# Designing a minibinder against the methyltransferase RsmD

How do you grip a surface that is oily in the middle and charged around the rim? That is the problem at this site on RsmD, the 16S rRNA (guanine(966)-N(2))-methyltransferase from Bacteroidota. A strand offers backbone hydrogen bonds beside hydrophobic side chains, with lysines and an arginine close by.

Target sequence: MRIIGGEFGGRRFNPPANIPARPTTELAKEALFNILSNSIDLEDIKTLDLFSGTGSITYELVSRGAGMVTAIEKDEKSFAFIKKMATDLKIIDRTTIIRGDVFKFLKQCTAQFDLIFADPPYALANIDELPKLVFEKNLLVPGGIFVMEHGNRNNYEKHPNFSRSKNYGTSLFTIFTAPNNITE

Starting 70-residue binder: DDDDKIVLVKIKVHKDYVEIELEDEDGDKLKTRVPKKSILGLDFEDDDEWEIYGTSKNAFELADALLKNQ

Predicted structure:
Amino acid sequence: MRIIGGEFGGRRFNPPANIPARPTTELAKEALFNILSNSIDLEDIKTLDLFSGTGSITYELVSRGAGMVTAIEKDEKSFAFIKKMATDLKIIDRTTIIRGDVFKFLKQCTAQFDLIFADPPYALANIDELPKLVFEKNLLVPGGIFVMEHGNRNNYEKHPNFSRSKNYGTSLFTIFTAPNNITE
Amino acid sequence: DDDDKIVLVKIKVHKDYVEIELEDEDGDKLKTRVPKKSILGLDFEDDDEWEIYGTSKNAFELADALLKNQ
């Protein structure tokens, strides 16, 4: 696995094989960051990385200039790996790493973010609750975006904050946008 | 200087209270208990455990956002 762009571009990392998260492919990460770079300026933003797995998206966000990345992962082995990587890359001042349940975090959190990303396990029965919680709890600043990776059996085109989807084989990135204050 | 210290915040949910333990990089520990009724909108189940790792400033800001009192 490697960090593709920004300050740490080209840096490789090797997550342990016993991490239960699906590895993010370089192709999927390139597609995601092409979407993000066309949608939002990543410099100095506050971001939330849900179901962080190996932390691949967290490291990429920091590498591309994010001011803060909050990474949430329930698995202890993933949490330990992300802590080690944050130390090795010397990015602890721009990361906060949480071991805990993502849905309970979203229900309890009163902070707001410029960008929220989620890559939930496809077998997760309550995946549709993610966009509901993000918007019901008002977790995005005005004009902020939520991006979710999901399978092709889910469709969010009728969600009021739906912006667009990009198909990537058997997976999609769906983008949701919080309203701007002026457009109200 | 204290804002730059790396901390691990452990949050453990019990029946009527939440236990919060802070450990800094020097190994110093502080432990406290907060009644669940003092935490706005708490939906944690018994035996839920949370860990927050980061700089002191960032970890406390996030813990405060999660455990905000009314």
């Amino acid at each position: 696995m490697r960090i593709i762009g920004g300050e740490f571009g080209g840096r490789r990392f090797n997550p342990p094989a016993n991490i239960p998260a699906r590895p993010t492919t370089e192709l999927a990460k390139e597609a995601l960051f092409n979407i993000l770079s066309n949608s939002i300026d990543l410099e100095d933003i506050k971001t939330l990385d849900l179901f962080s797995g190996t932390g691949s998206i967290t490291y990429e966000l920091v590498s591309r200039g994010a001011g803060m990345v909050t990474a949430i992962e329930k698995d202890e082995k993933s949490f330990a790996f992300i802590k080690k990587m944050a130390t090795d890359l010397k990015i602890i001042d721009r990361t906060t790493i949480i071991r805990g349940d993502v849905f309970k975090f979203l229900k309890q959190c009163t902070a707001q973010f410029d960008l929220i990303f989620a890559d939930p396990p496809y077998a997760l029965a309550n995946i549709d609750e993610l966009p509901k919680l993000v918007f019901e709890k008002n977790l995005l600043v005005p004009g902020g975006i939520f991006v979710m990776e999901h399978g092709n059996r889910n469709n969010y085109e009728k969600h009021p904050n739906f912006s667009r989807s990009k198909n990537y084989g058997t997976s999609l990135f769906t983008i949701f946008t919080a309203p701007n204050n002026i457009t109200e | 200087d204290d804002d730059d210290k790396i901390v691990l915040v452990k949050i453990k949910v019990h029946k009527d209270y939440v236990e919060i333990e802070l450990e800094d990089e020097d190994g110093d520990k502080l432990k406290t208990r907060v009644p669940k009724k003092s935490i706005l909108g708490l939906d944690f189940e018994d035996d839920d455990e949370w860990e927050i790792y980061g700089t002191s400033k960032n970890a406390f800001e996030l813990a405060d956002a999660l455990l905000k009192n009314q």

The binder pairs its fourth strand with target Ile97 and Arg99, while its helix and a long loop approach target Phe105 and Gln108. All structures and binding effects here come from prediction, with nothing measured in a laboratory. Each variant mutates the current lead, initially the starting binder, and is compared with it.

## p.Ile39Phe and p.Trp50Leu

Q: Binder loop residue Ile39 grazes target Gln108, while strand residue Trp50 covers target Ile98, Gly100, Lys104 and Phe105. With both mutations, would predicted binding be poorer?

A: No, better, and this becomes the current lead. Phe39 has no lasting target contact, and Leu50 keeps only target Ile98. The contacts don't explain the gain, and neither mutation can be credited alone.

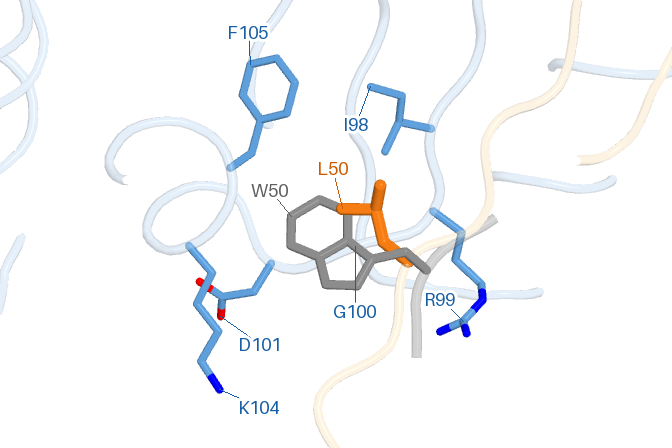
p.Trp50Leu near target Ile98 and Phe105, with the old side chain gray, the new one orange and target residues blue. Throughout, dashed lines are the polar contacts of just the one model drawn; some don't hold up in repeat predictions, and the text doesn't count them.

## p.Phe44Val and p.Glu49Ala

Q: The binder's loop residue Phe44 rests on target Lys104 and Gln108, and its strand residue Glu49 forms a salt bridge with target Arg99. Do these mutations impair predicted binding?

A: Yes, they do, so the lead stays. Val44 loses steady contact, and Ala49 offers target Arg99 only a backbone hydrogen bond. Lost packing, lost charge pairing or both could be responsible.

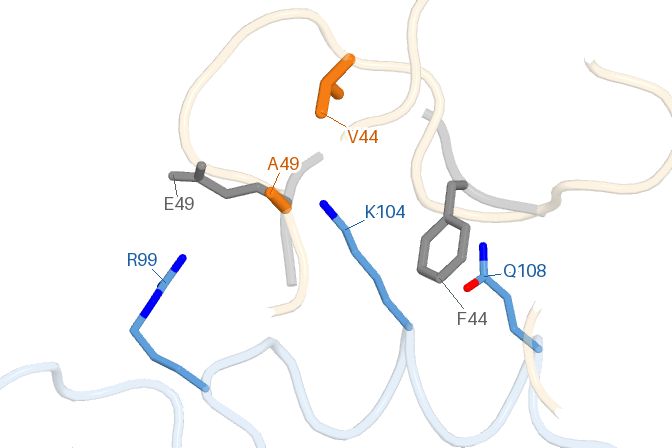
p.Glu49Ala and p.Phe44Val with target Arg99, Lys104 and Gln108.

## p.Leu50Phe and p.Ala65Ser

Q: Binder Leu50 touches target Ile98, and helix residue Ala65 hydrogen-bonds through its backbone to target Thr110. How does predicted affinity respond to these mutations?

A: It holds steady, and neither is kept. Phe50 trades target Ile98 for Gly100, Lys104 and Phe105. Ser65 preserves the backbone bonding, which needs no particular side chain.

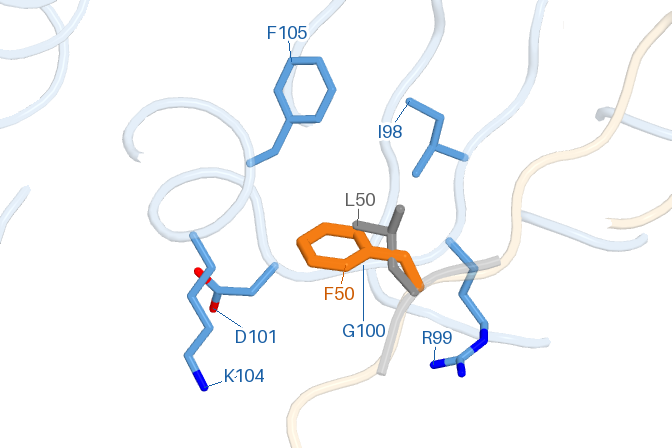
p.Leu50Phe near target Ile98, Gly100, Lys104 and Phe105.

## p.Asp48Thr

Q: Binder strand residue Asp48 packs against target Lys104 and pairs with its charge. Is the threonine variant predicted to bind more strongly or more weakly?

A: Neither, so the lead is unchanged. Thr48 keeps the packing without the salt bridge, while binder Asp46 gains a backbone hydrogen bond to that lysine, perhaps compensating.

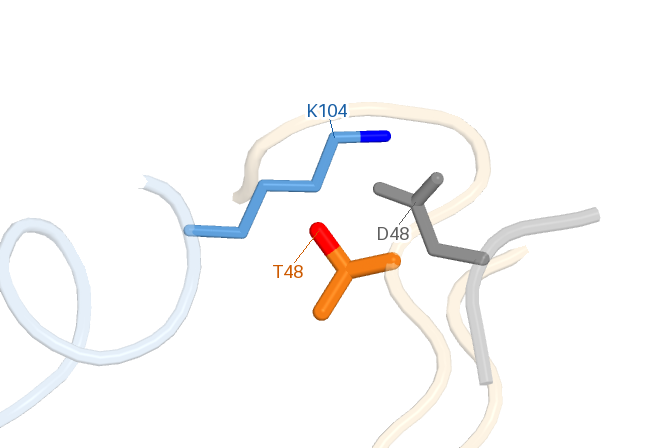
p.Asp48Thr beside target Lys104.

## p.Phe44Leu and p.Thr55Met

Q: Binder Phe44 lies against target Lys104 and Gln108, and strand residue Thr55 against target Ile92 and Asp93. Suppose both mutations were present: would modelled binding be poorer?

A: Yes, poorer, and both are dropped. Leu44 makes no stable contact. Met55 keeps threonine's partners, but binder Asn58 loses its hold on target Met68 and Asp93. Either mutation could be at fault.

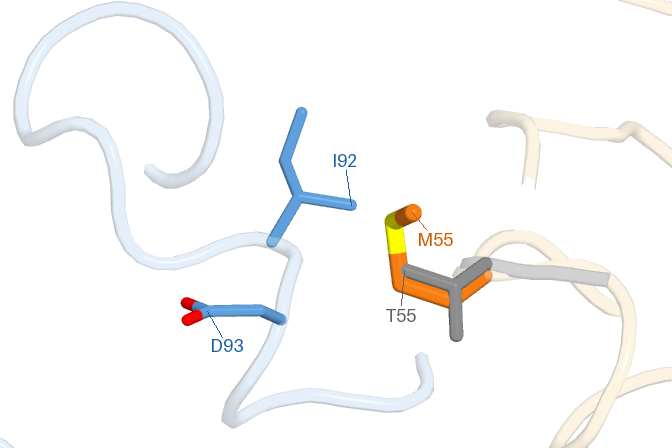
p.Thr55Met with target Ile92 and Asp93.

## p.Asp48Thr and p.Leu62Met

Q: Binder Asp48 pairs with target Lys104, and helix residue Leu62 sits on target Ile98 and Phe105. Is computed binding impaired by this combination?

A: Not at all; it's enhanced, giving a new lead with both mutations. Met62 keeps leucine's partners and adds target Thr70 and Thr96. Since p.Asp48Thr alone makes little difference, the likely source is methionine, whose longer, flexible side chain can reach across the hydrophobic patch.

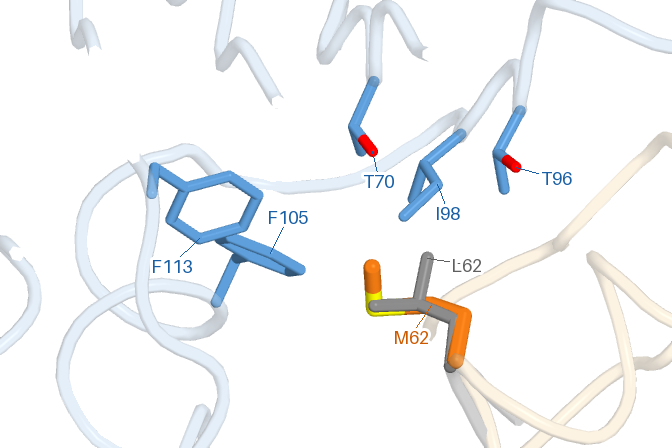
p.Leu62Met among target Thr70, Thr96, Ile98 and Phe105.

## p.Leu42Lys

Q: Binder loop residue Leu42 only brushes target Gln108. What does lysine here do to predicted affinity?

A: Affinity rises in the prediction, and this becomes the current lead. Lys42 hydrogen-bonds to the backbone of target Gln108, and binder Lys68 gains contact with target Thr110, although binder Leu66 loses its bond to Gln108. A long hydrogen-bond donor probably suits this polar edge better than leucine.

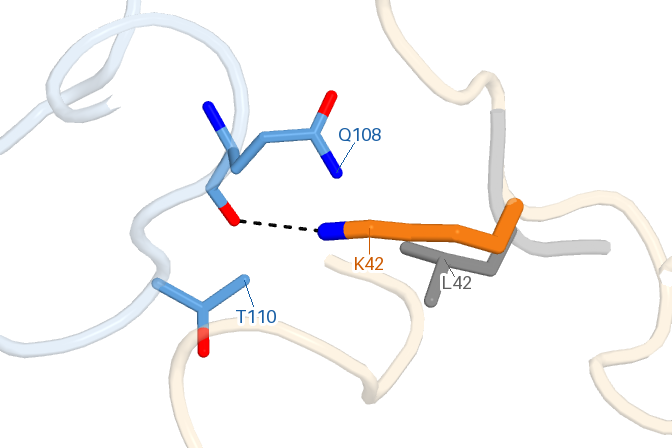
p.Leu42Lys near target Gln108 and Thr110.

## p.Tyr53Phe

Q: Binder strand residue Tyr53 nestles against target Phe79, Lys83 and Ile97, also pairing backbones with Ile97. Is the phenylalanine variant a stronger or weaker predicted binder?

A: It is about on par, and Tyr53 stays. Phe53 keeps those contacts and adds target Ile92, suggesting that the hydroxyl contributes little.

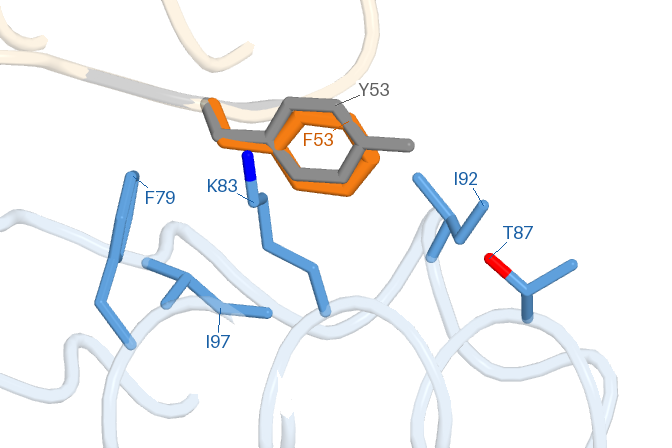
p.Tyr53Phe among target Phe79, Lys83, Ile92 and Ile97.

## p.Asp43Phe and p.Tyr53Phe

Q: Binder loop residue Asp43 skims target Gln108, while Tyr53 meets target Phe79, Lys83 and Ile97. Would phenylalanine at both positions make a poorer predicted binder?

A: No, one about as good, so the lead stands. Phe53 again adds target Ile92. Phe43 bonds to target Gln108 through its backbone, but its ring apparently finds nothing to pack against.

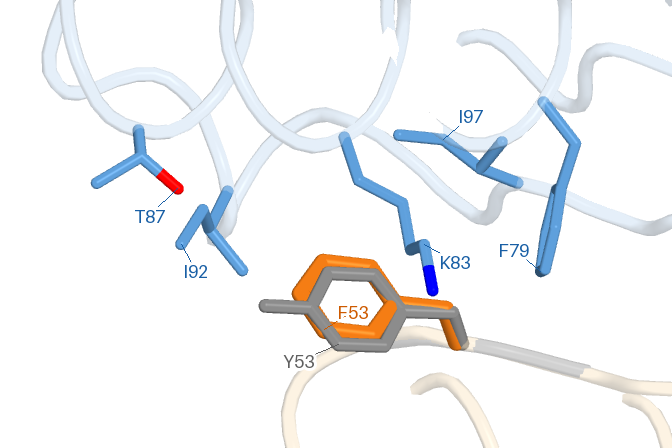
p.Tyr53Phe with target Phe79, Lys83, Ile92 and Ile97.

## p.Phe44Ser

Q: In the current lead, binder Phe44 makes only glancing contact with target Gln108. Does serine impair predicted binding?

A: Yes, and it is discarded. Ser44 has no consistent target contact. Binder Lys42, Asp46 and Glu49 lose their bonds to target Gln108, Lys104 and Arg99, respectively, so the ring may help shape the loop and position its neighbours.

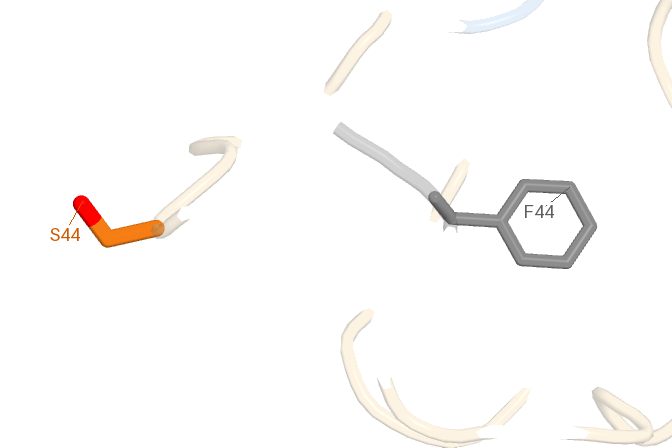
p.Phe44Ser, with the old binder laid onto the new pose and no target residue close enough to draw.

## p.Leu66Trp

Q: Binder helix residue Leu66 contacts target Phe105, Gln108 and Cys109. How does predicted affinity change with tryptophan?

A: It barely moves, and Leu66 remains. Trp66 keeps the packing and hydrogen-bonds to the backbone of target Phe105, but binder Glu45 and Asp46 lose contacts. The gains and losses may cancel.

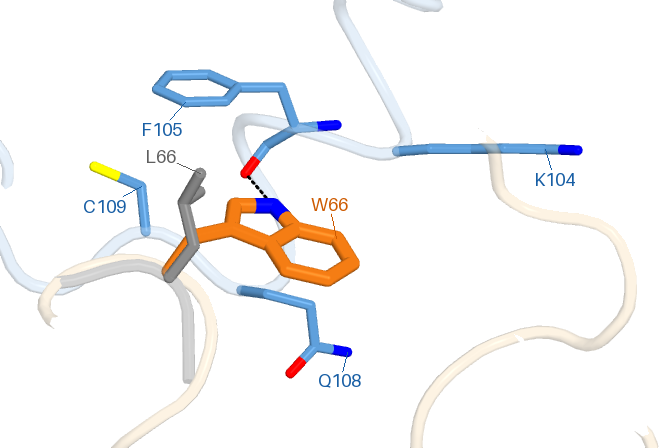
p.Leu66Trp beside target Phe105, Gln108 and Cys109.

## p.Tyr53Phe and p.Gly54Ala

Q: Binder Tyr53 leans on target Phe79, Lys83 and Ile97, and its strand neighbour Gly54 hardly reaches target Ile92 and Thr95. Is this double variant stronger or weaker in the model?

A: Neither, and it is set aside. Phe53 again picks up target Ile92, and Ala54 meets target Thr96. There seems to be room for a methyl group, but little reward.

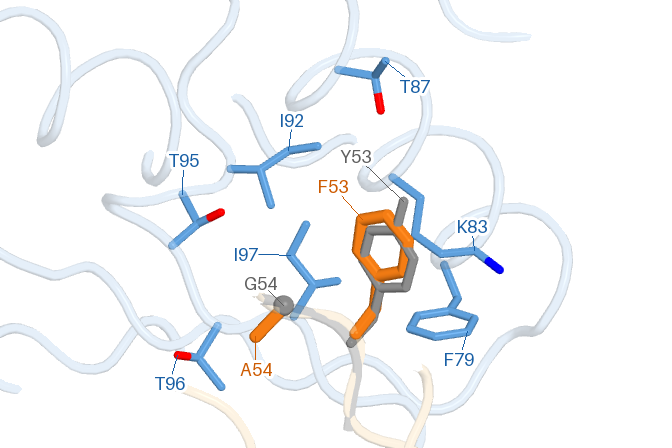
p.Tyr53Phe and p.Gly54Ala near target Phe79, Ile92, Thr96 and Ile97.

## p.Ile52Arg

Q: Binder strand residue Ile52 packs against target Ile98. Suppose arginine were there: would predicted binding be poorer?

A: Yes, far poorer, so the lead stays. The variant cannot be placed reliably on the target, leaving its contacts unknown. Burying a long, charged side chain among hydrophobic ones would plausibly disrupt the interface.

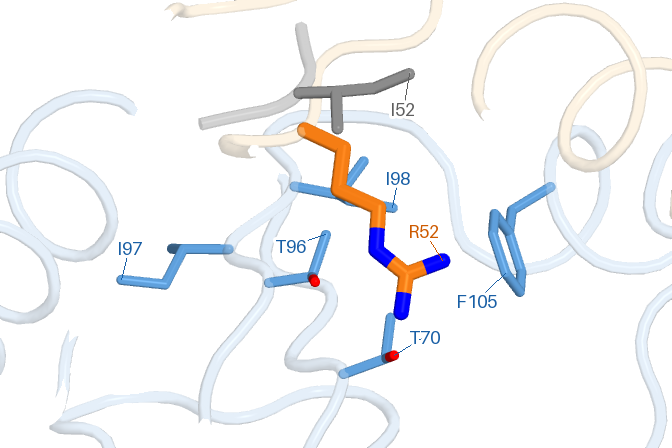
p.Ile52Arg, with the variant laid onto the earlier design's pose near target Thr96, Ile98 and Phe105.

## p.Phe39Leu and p.Leu50Trp

Q: Binder Phe39 has no steady partner on the target, while Leu50 now touches target Ile98, Gly100 and Phe105. Do these mutations impair modelled binding?

A: Yes, and neither is carried forward. Leu39 also lacks stable contact. Trp50 gives up target Gly100 and reaches Lys104 and Gln108, while binder Glu45 loses contacts. Tryptophan may crowd the loop, but an indirect effect from position 39 is also possible.

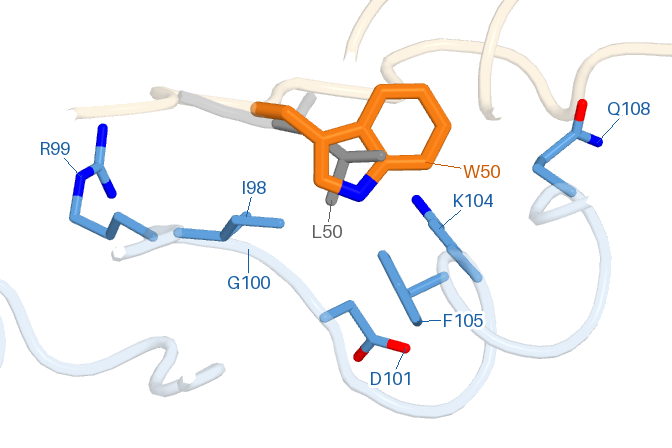
p.Leu50Trp with target Ile98, Lys104, Phe105 and Gln108.

## p.Thr48Val

Q: Binder Thr48 rests against target Lys104. What happens to predicted affinity with valine?

A: It holds steady, and Thr48 is retained. The similarly shaped Val48 packs on target Lys104 and Gln108, suggesting that the hydroxyl is dispensable.

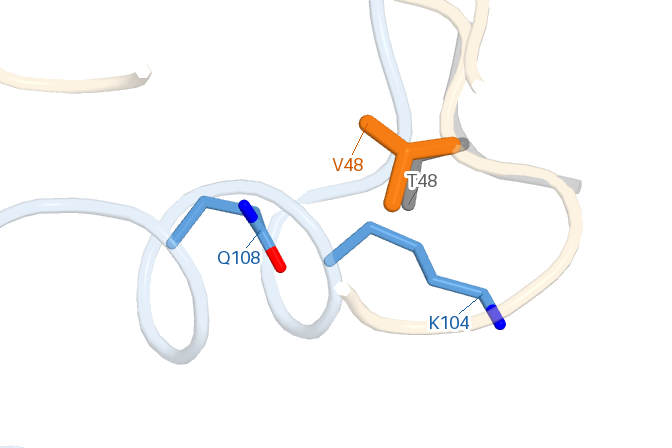
p.Thr48Val beside target Lys104 and Gln108.

## p.Phe44Thr and p.Thr55Lys

Q: Binder Phe44 grazes target Gln108, and Thr55 touches target Ile92 and Asp93. Is this variant expected to bind more strongly or more weakly?

A: More weakly, so the lead stands. Both new residues keep the old partners, but binder Lys42, Glu45 and Asp46 lose hydrogen bonds. This resembles the loop disturbance with Ser44, though Lys55 may contribute.

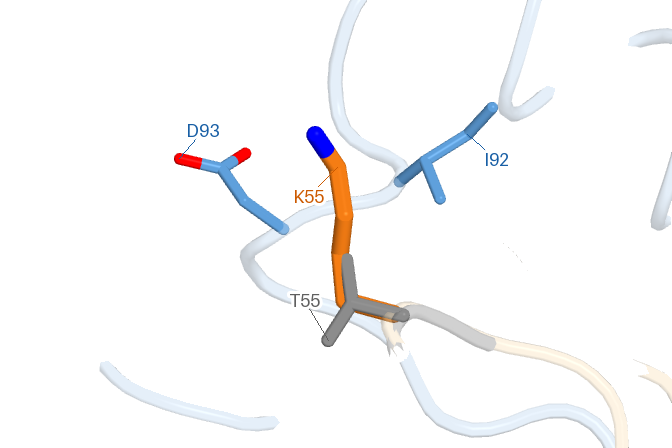
p.Thr55Lys with target Ile92 and Asp93.

## The overall best design

The best design carries p.Ile39Phe, p.Leu42Lys, p.Asp48Thr, p.Trp50Leu and p.Leu62Met. It is predicted to bind far better than the starting binder, with a confidently modelled interface.

Final sequence: DDDDKIVLVKIKVHKDYVEIELEDEDGDKLKTRVPKKSFLGKDFEDDTELEIYGTSKNAFEMADALLKNQ

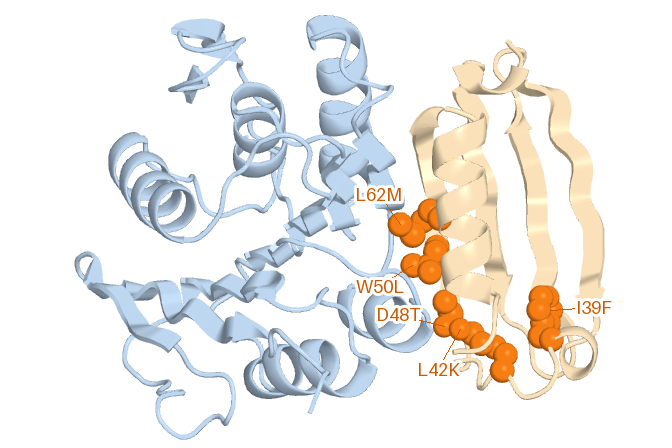
The whole final complex, with the target pale blue, the binder pale orange and side chains that differ from the start as orange spheres.

## What this target wants

The predictions favor a binder strand whose Glu51 and Tyr53 pair backbones with target Arg99 and Ile97, backed by hydrophobic side chains around target Ile98 and Phe105. On the binder, that means Ile52, a flexible Met62, and Leu66, where tryptophan adds nothing clear. Leu50 with Phe39 is the favored pairing, though their roles are never separated. Either tyrosine or phenylalanine serves at position 53.

Around the rim, they favor binder Lys42 donating a hydrogen bond to the backbone of target Gln108. Binder Glu49 and Glu51 supply acidic partners for target Arg99, whereas position 48 needs no charge.

Above all, the predictions argue against arginine at binder position 52. They also favor keeping binder Phe44, despite its slight target contact, because every variant replacing it fares worse. Longer residues at binder position 55 remain uncertain, since they appear only alongside a Phe44 mutation.